Biochemist: What surface does this nanobody cover on its target, a carboxypeptidase regulatory-like domain-containing protein from Oxalobacteraceae?

The target sequence is MQIPVAGAAPSEVTSGQATYISGGVGSDEAAEMKSMASRYALEVVSVVKTEPREEYTADFRILIRDKTGKTVVDAVSEGPFFLANLPDGSYQVEAIQNDLRKLQRVLIKKGTHQRLVFVWPR

The starting nanobody is QVQLQESGGGTVQPGGSLKLSCSAAPELARRLQFVGWFRQAPGQEREFVAGIGLLSGRTYYADSVKGRFTISRDNAMNAVYLQMNSVKAEDTAVYYCAAARLFIGRYPADSFDYWGQGTQVTVSS

Structure prediction before any mutation:
Amino acid sequence: MQIPVAGAAPSEVTSGQATYISGGVGSDEAAEMKSMASRYALEVVSVVKTEPREEYTADFRILIRDKTGKTVVDAVSEGPFFLANLPDGSYQVEAIQNDLRKLQRVLIKKGTHQRLVFVWPR
Amino acid sequence: QVQLQESGGGTVQPGGSLKLSCSAAPELARRLQFVGWFRQAPGQEREFVAGIGLLSGRTYYADSVKGRFTISRDNAMNAVYLQMNSVKAEDTAVYYCAAARLFIGRYPADSFDYWGQGTQVTVSS
Repeated sequence: MQIPVAGAAPSEVTSGQATYISGGVGSDEAAEMKSMASRYALEVVSVVKTEPREEYTADFRILIRDKTGKTVVDAVSEGPFFLANLPDGSYQVEAIQNDLRKLQRVLIKKGTHQRLVFVWPR
Repeated sequence: QVQLQESGGGTVQPGGSLKLSCSAAPELARRLQFVGWFRQAPGQEREFVAGIGLLSGRTYYADSVKGRFTISRDNAMNAVYLQMNSVKAEDTAVYYCAAARLFIGRYPADSFDYWGQGTQVTVSS
């Protein structure tokens, strides 16, 4: 690990009916985020394509919209992991890094866990 | 030619303060996501000092400077600052500004795309 752990620990945010937390910069914080992931309905992981393997990346915007198109999450992920609880339903998850936008759809259902990976070019 | 410009280096007494600045041309500044400061003393490896995520505003510090140095940004000026307080002799080094288009927290220093030329900070009595 070449960059030290961030100065402030991530904390959970509530936005309407959504709750979320982001983080995972540095090995200790990454382990903490991984240990928490199963407690959230949605796990979003952000990586960049590098050699010899993909690496985690952070500081990206995430927009989650419900089936009516209403934005229910608009946040900046402070780490490669973004964990969210949302009411049951269908959602569009949009991640934005630099000028690139990527979109994935997810069905949130009580008792299940959905993991989305966004892969960015270097 | 030079895409990052440091300023503010100089000589300071132990316990004193200095403020370093790093600026980028507007075209480059719009593409950056992370800015950090590194330092290198003679015969030593270049080491991370502090960094800031330009979208989140989240700050990062090496243990050796935590509580003494503060990194901040001025989005209107496309500038990042390193406020060095309570300086010690071991803070003597050339300080480099570095910036990246993508923050890759697990990469070594070569994950930074742009580097300044460096500014000398000397702490002496």

Structural biologist: It covers mostly loops and neighbouring strands, a mix of acidic and nonpolar side chains. The structures are computer models, and every effect on binding is predicted from them rather than measured. Numbering is sequential along each chain, not an antibody scheme. Each design modifies the best so far, called the template.

Biochemist: What does I104H do in CDR3?

Structural biologist: It is predicted to destabilize the complex. Isoleucine rests against target Val48, Glu55 and Arg122, whereas the more polar histidine only grazes Glu55 and Tyr56. Other binder residues also lose contact with target Gln97 and Asn98.

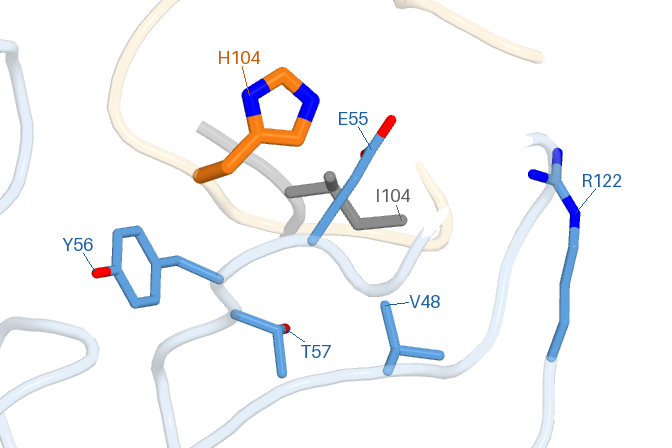
I104H near target Val48, Glu55 and Arg122, with the old side chain gray, the new orange and the target blue. The close-ups each come from a single predicted structure, whose polar contacts are dashed; the text counts only contacts that most of the models share.

Biochemist: And Y60K with Y107G?

Structural biologist: The modelled interaction gets much weaker. The replacements remove one ring from target Ala6 and Val25 and another from Glu55. Lost packing may be responsible, but no reliable pose emerges, and their effects cannot be separated.

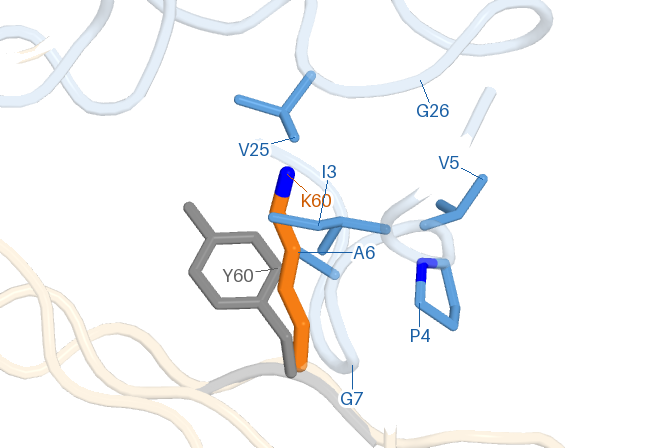
Y60K laid onto the template's pose, near target Ala6 and Val25.

Biochemist: What about G53H in CDR2?

Structural biologist: The predicted complex is less stable. Histidine presses against target Asp59, which glycine hardly reaches, but binder Leu54 loses its backbone hydrogen bond to that aspartate. Packing at target Ala58 and Asn98 also goes, suggesting that the ring displaces its neighbours.

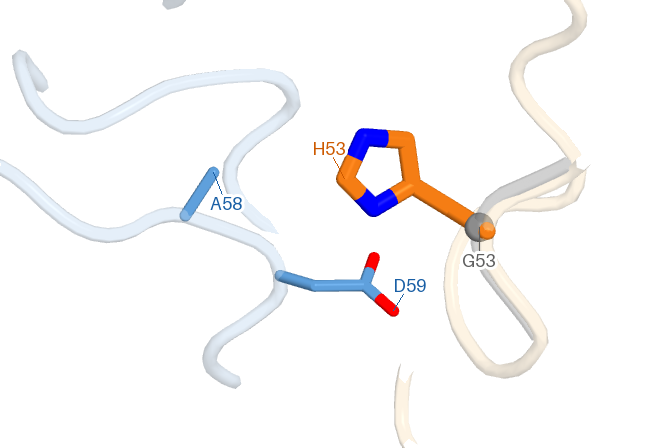
G53H beside target Ala58 and Asp59.

Biochemist: How does D110E fare?

Structural biologist: Predicted stability is essentially unchanged. This CDR3 aspartate only brushes target Arg122, and glutamate finds no lasting partner. The template stays.

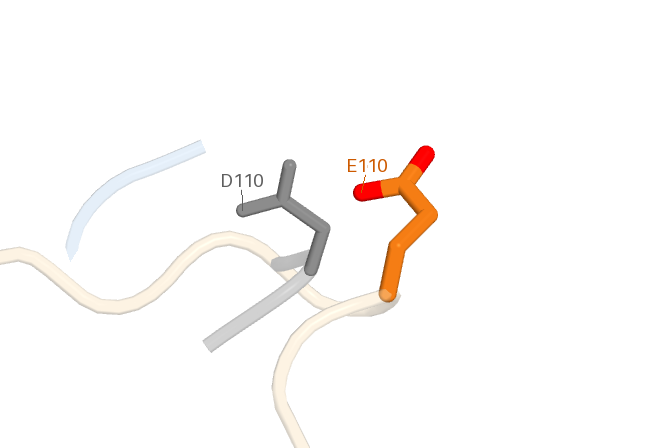
D110E, with no target residue close enough to draw.

Biochemist: And R106Y?

Structural biologist: The modelled interaction holds about level, so arginine stays. Tyrosine turns a glancing CDR3 contact with target Glu55 into packing. Perhaps offsetting that, binder Leu54 loses its bond to target Asp59, and binder Ile104 its packing against target Arg122.

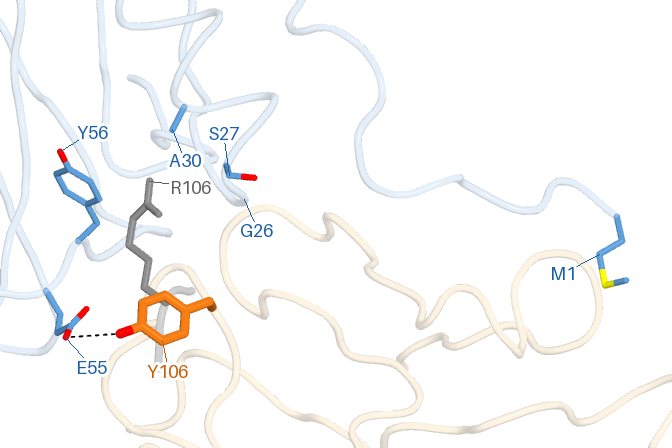
R106Y near target Met1, Glu55 and Tyr56.

Biochemist: What happens with L55F?

Structural biologist: It is predicted to destabilize the complex greatly. This CDR2 leucine nestles against target Asp59, Phe60 and Val76, with its backbone bonded to Asp59. A rigid ring may not fit there, though the design's placement is too uncertain to tell.

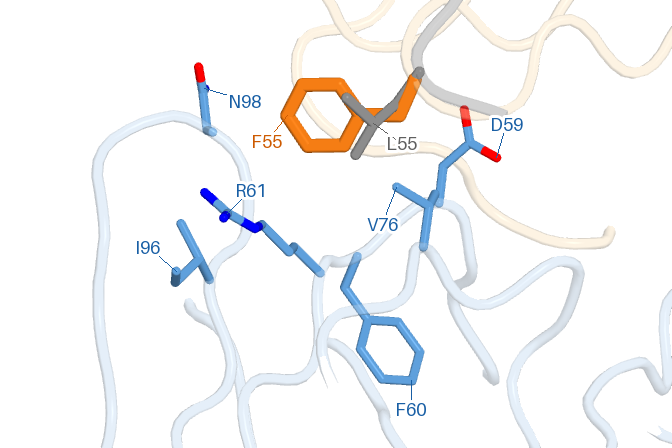
L55F near target Asp59, Phe60 and Val76.

Biochemist: What about L32Y with L102R?

Structural biologist: The modelled interaction gets stronger, and this design becomes the template. In CDR3, leucine meets only target Gln97. Arginine lies against Val48, Gln97 and Pro121, hydrogen-bonding to the Gln97 side chain and the backbones of Gln97 and Pro121. In CDR1, tyrosine just reaches target Asn98, where leucine has no steady contact. Arginine's long stem and polar tip offer a plausible explanation, but neither replacement appears alone.

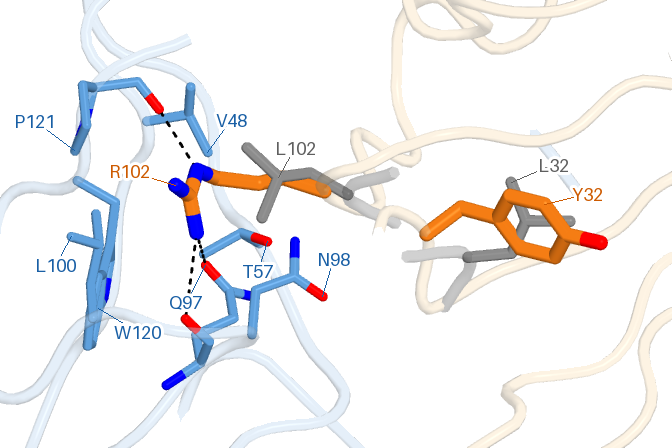
L102R and L32Y near target Val48, Gln97, Asn98 and Pro121.

Biochemist: And Q33N in CDR1?

Structural biologist: It is predicted to stabilize the complex and joins the template. Glutamine bonds to the target backbone at Asp59 and Asn98 and leans on Gln97 and Asn98. The shorter amide bonds to the backbone at Ala58 and Asp59 instead. Binder Phe103 also recovers a backbone bond to target Ala58 that the previous design loses, so asparagine may seat this loop better.

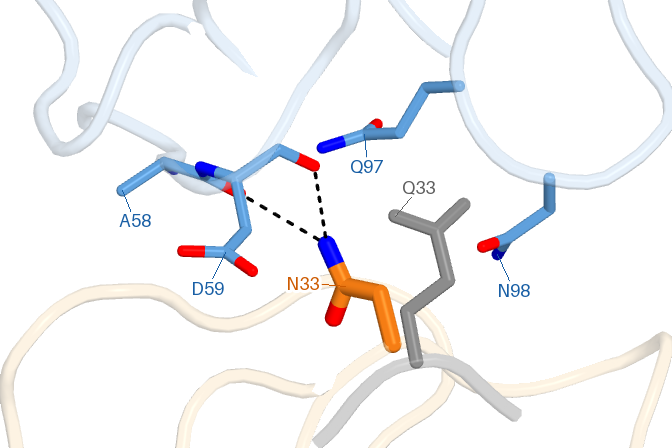
Q33N near target Ala58, Asp59 and Asn98.

Biochemist: How about N33T, Y60I, R106V and D113I together?

Structural biologist: Predicted stability falls sharply. Threonine lacks asparagine's bonds to the target backbone, and binder Ile60 keeps target Val25 but loses Pro4. The nonpolar replacements at 106 and 113 remove salt bridges to target Glu55 and Arg122, respectively. Any of these losses could contribute.

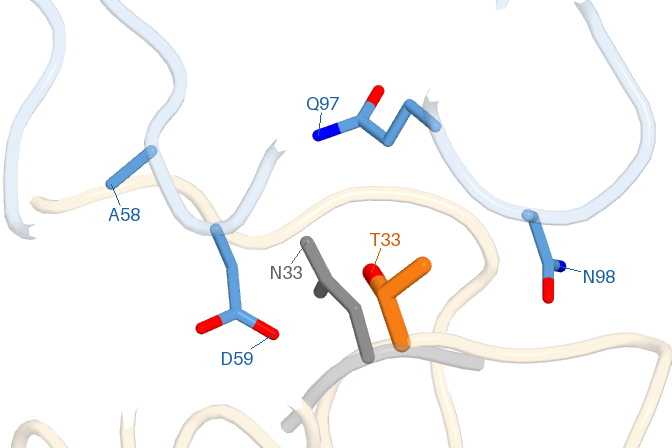
N33T near target Ala58, Asp59 and Gln97.

Biochemist: What does G53S do?

Structural biologist: The modelled interaction becomes far weaker. Glycine only skims target Asp59, and the serine design has no dependable pose, so contacts don't explain the drop.

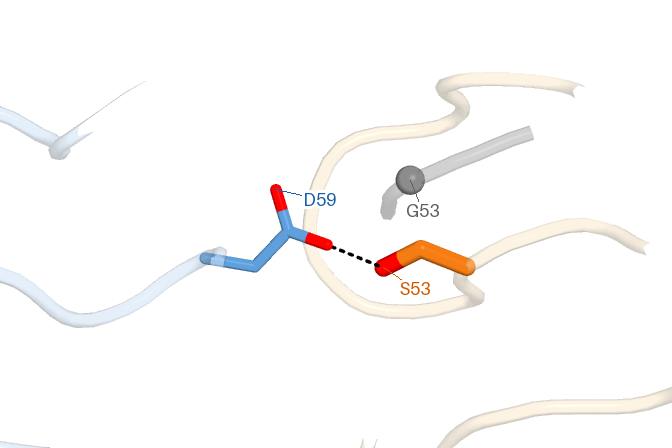
G53S beside target Asp59.

Biochemist: And S56D?

Structural biologist: A large destabilization is predicted. This CDR2 serine hydrogen-bonds to target Asp59 and sits against Glu78. The new pose is uncertain, but a carboxylate between those acids would probably be repelled.

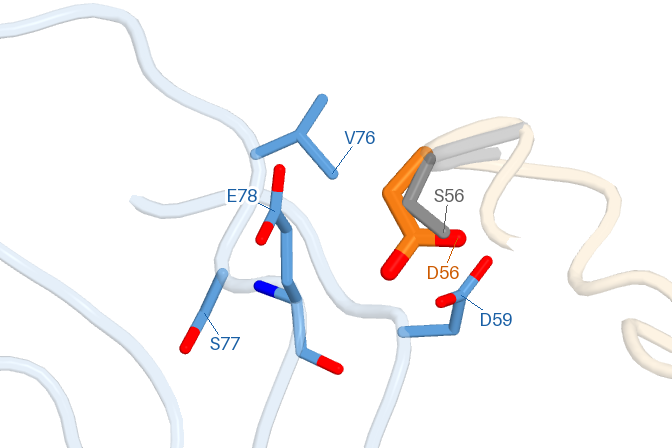
S56D laid onto the template's pose, near target Asp59 and Glu78.

Biochemist: What about L55R?

Structural biologist: The modelled interaction gets weaker. Arginine keeps the backbone bond to target Asp59 and the packing against Asp59 and Val76, but loses leucine's contacts with Phe60 and Arg61. Taken with L55F, this suggests that the site prefers leucine's compact, nonpolar shape.

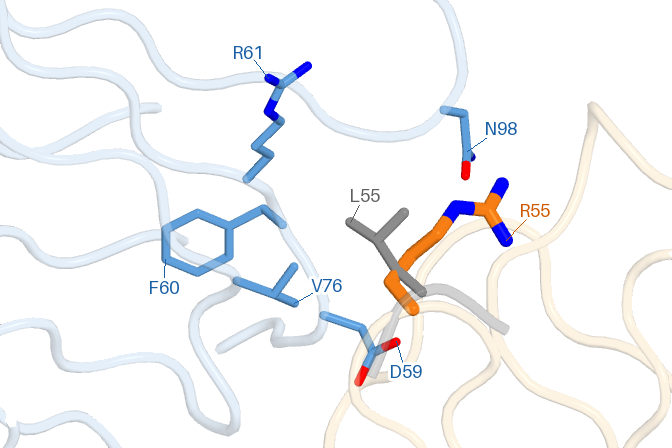
L55R near target Phe60, Arg61 and Val76.

Biochemist: How do N33R, R102N, I104F and Y107L fare together?

Structural biologist: They are predicted to destabilize the complex severely. Binder Arg33 meets target Asn98 but lacks asparagine's backbone bonds. Binder Asn102 retains only target Val48, giving up Gln97, Trp120 and Pro121. Position 107 leaves target Pro4. Phenylalanine adds packing against target Val48 and Thr50, apparently too little to compensate.

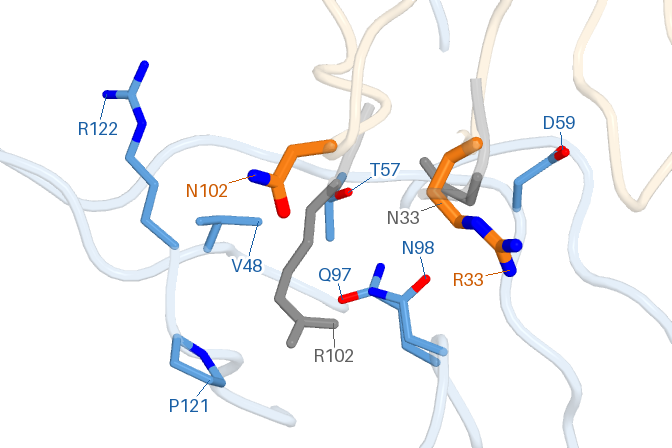
R102N and N33R near target Val48, Gln97, Asn98 and Pro121.

Biochemist: And N33K with S56T?

Structural biologist: The computed complex is much less stable. Both template residues hydrogen-bond to the target loop at Asp59. Lysine's length or threonine's extra methyl could disturb this, but there is no trustworthy pose to check.

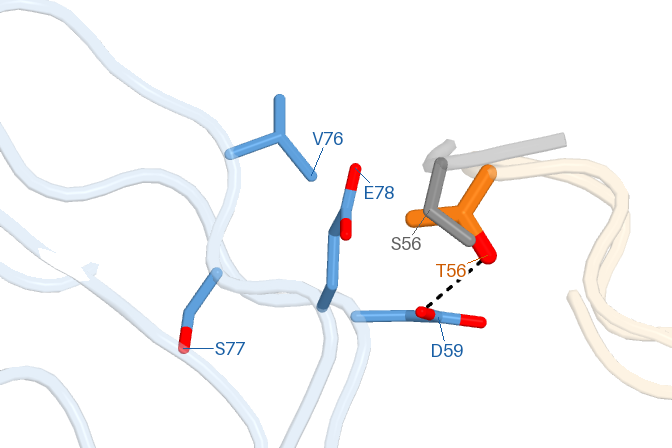
S56T near target Asp59 and Glu78.

Biochemist: What about G53S, S56A, I104T and Y107F together?

Structural biologist: The modelled interaction gets stronger, and all four enter the template. Binder Ser53 now touches and hydrogen-bonds to target Asp59. Alanine at 56 gives up serine's side-chain bond to Asp59, keeping the backbone bond and the packing against target Glu78. In CDR3, Thr104 makes only light contact, Phe107 leaves target Pro4, and Arg106 loses its salt bridge to target Glu55.

Since G53S alone fares so badly, context matters. Perhaps two serines crowd each other at Asp59, and alanine makes room, but no design isolates that pair.

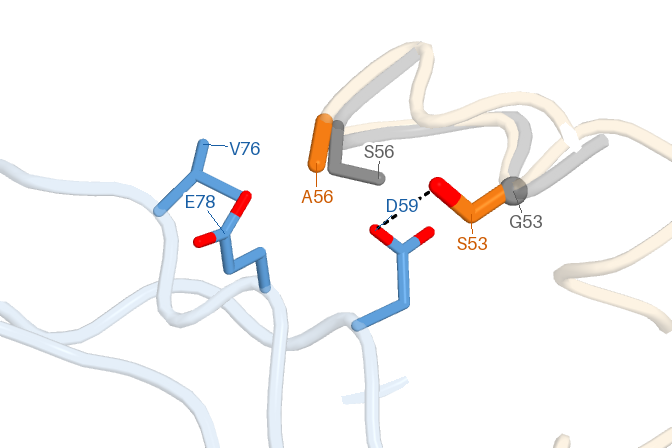
S56A and G53S near target Asp59, Val76 and Glu78.

Biochemist: And R30S?

Structural biologist: Predicted stability stays about the same, and the template keeps arginine. Either CDR1 side chain merely brushes target Asn98 and Asp99, so there seems little to gain or lose.

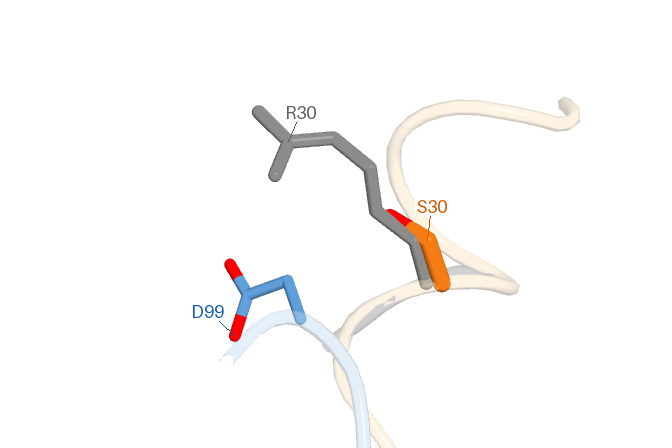
R30S near target Asp99.

Biochemist: Which design is best overall?

Structural biologist: The one carrying L32Y, Q33N, G53S, S56A, L102R, I104T and Y107F. Its modelled interaction is far stronger than the starting nanobody's, and its interface is confidently predicted.

Its sequence is QVQLQESGGGTVQPGGSLKLSCSAAPELARRYNFVGWFRQAPGQEREFVAGISLLAGRTYYADSVKGRFTISRDNAMNAVYLQMNSVKAEDTAVYYCAAARRFTGRFPADSFDYWGQGTQVTVSS

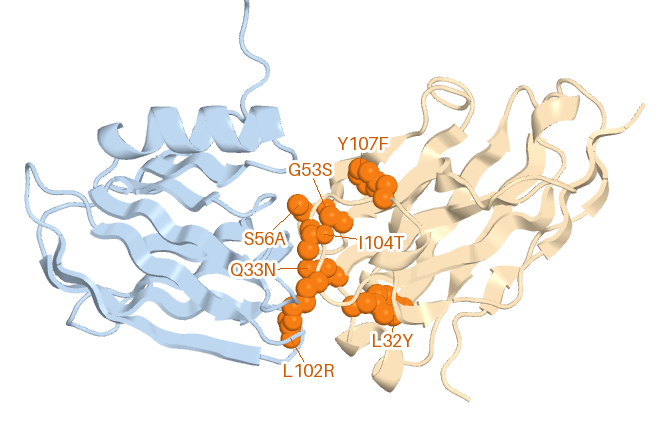
The whole final complex, with the target pale blue, the binder pale orange and the changed side chains as orange spheres.

Biochemist: So what does this target want from a binder?

Structural biologist: The predictions favor a close fit around target Asp59, using backbone hydrogen bonds from binder positions 54 to 56, leucine at 55 and a short amide at 33. Serine at 53 is favored only in the combination that includes alanine at 56. In CDR3, the favored design has Arg102 spanning target Val48, Gln97, Trp120 and Pro121, and Phe103 pairing its backbone with target Ala58. The binder's Tyr60 and Phe103 rings cover target Val25, while its Arg58 and Asp113 form salt bridges with target Glu29 and Arg122, though none of these four is varied alone.

The predictions disfavor histidine at binder positions 53 and 104, phenylalanine or arginine at 55, and an acid at 56. Combinations that remove Tyr60 or Asn33 also fare badly, while peripheral positions 30 and 110 appear indifferent to the replacements tried.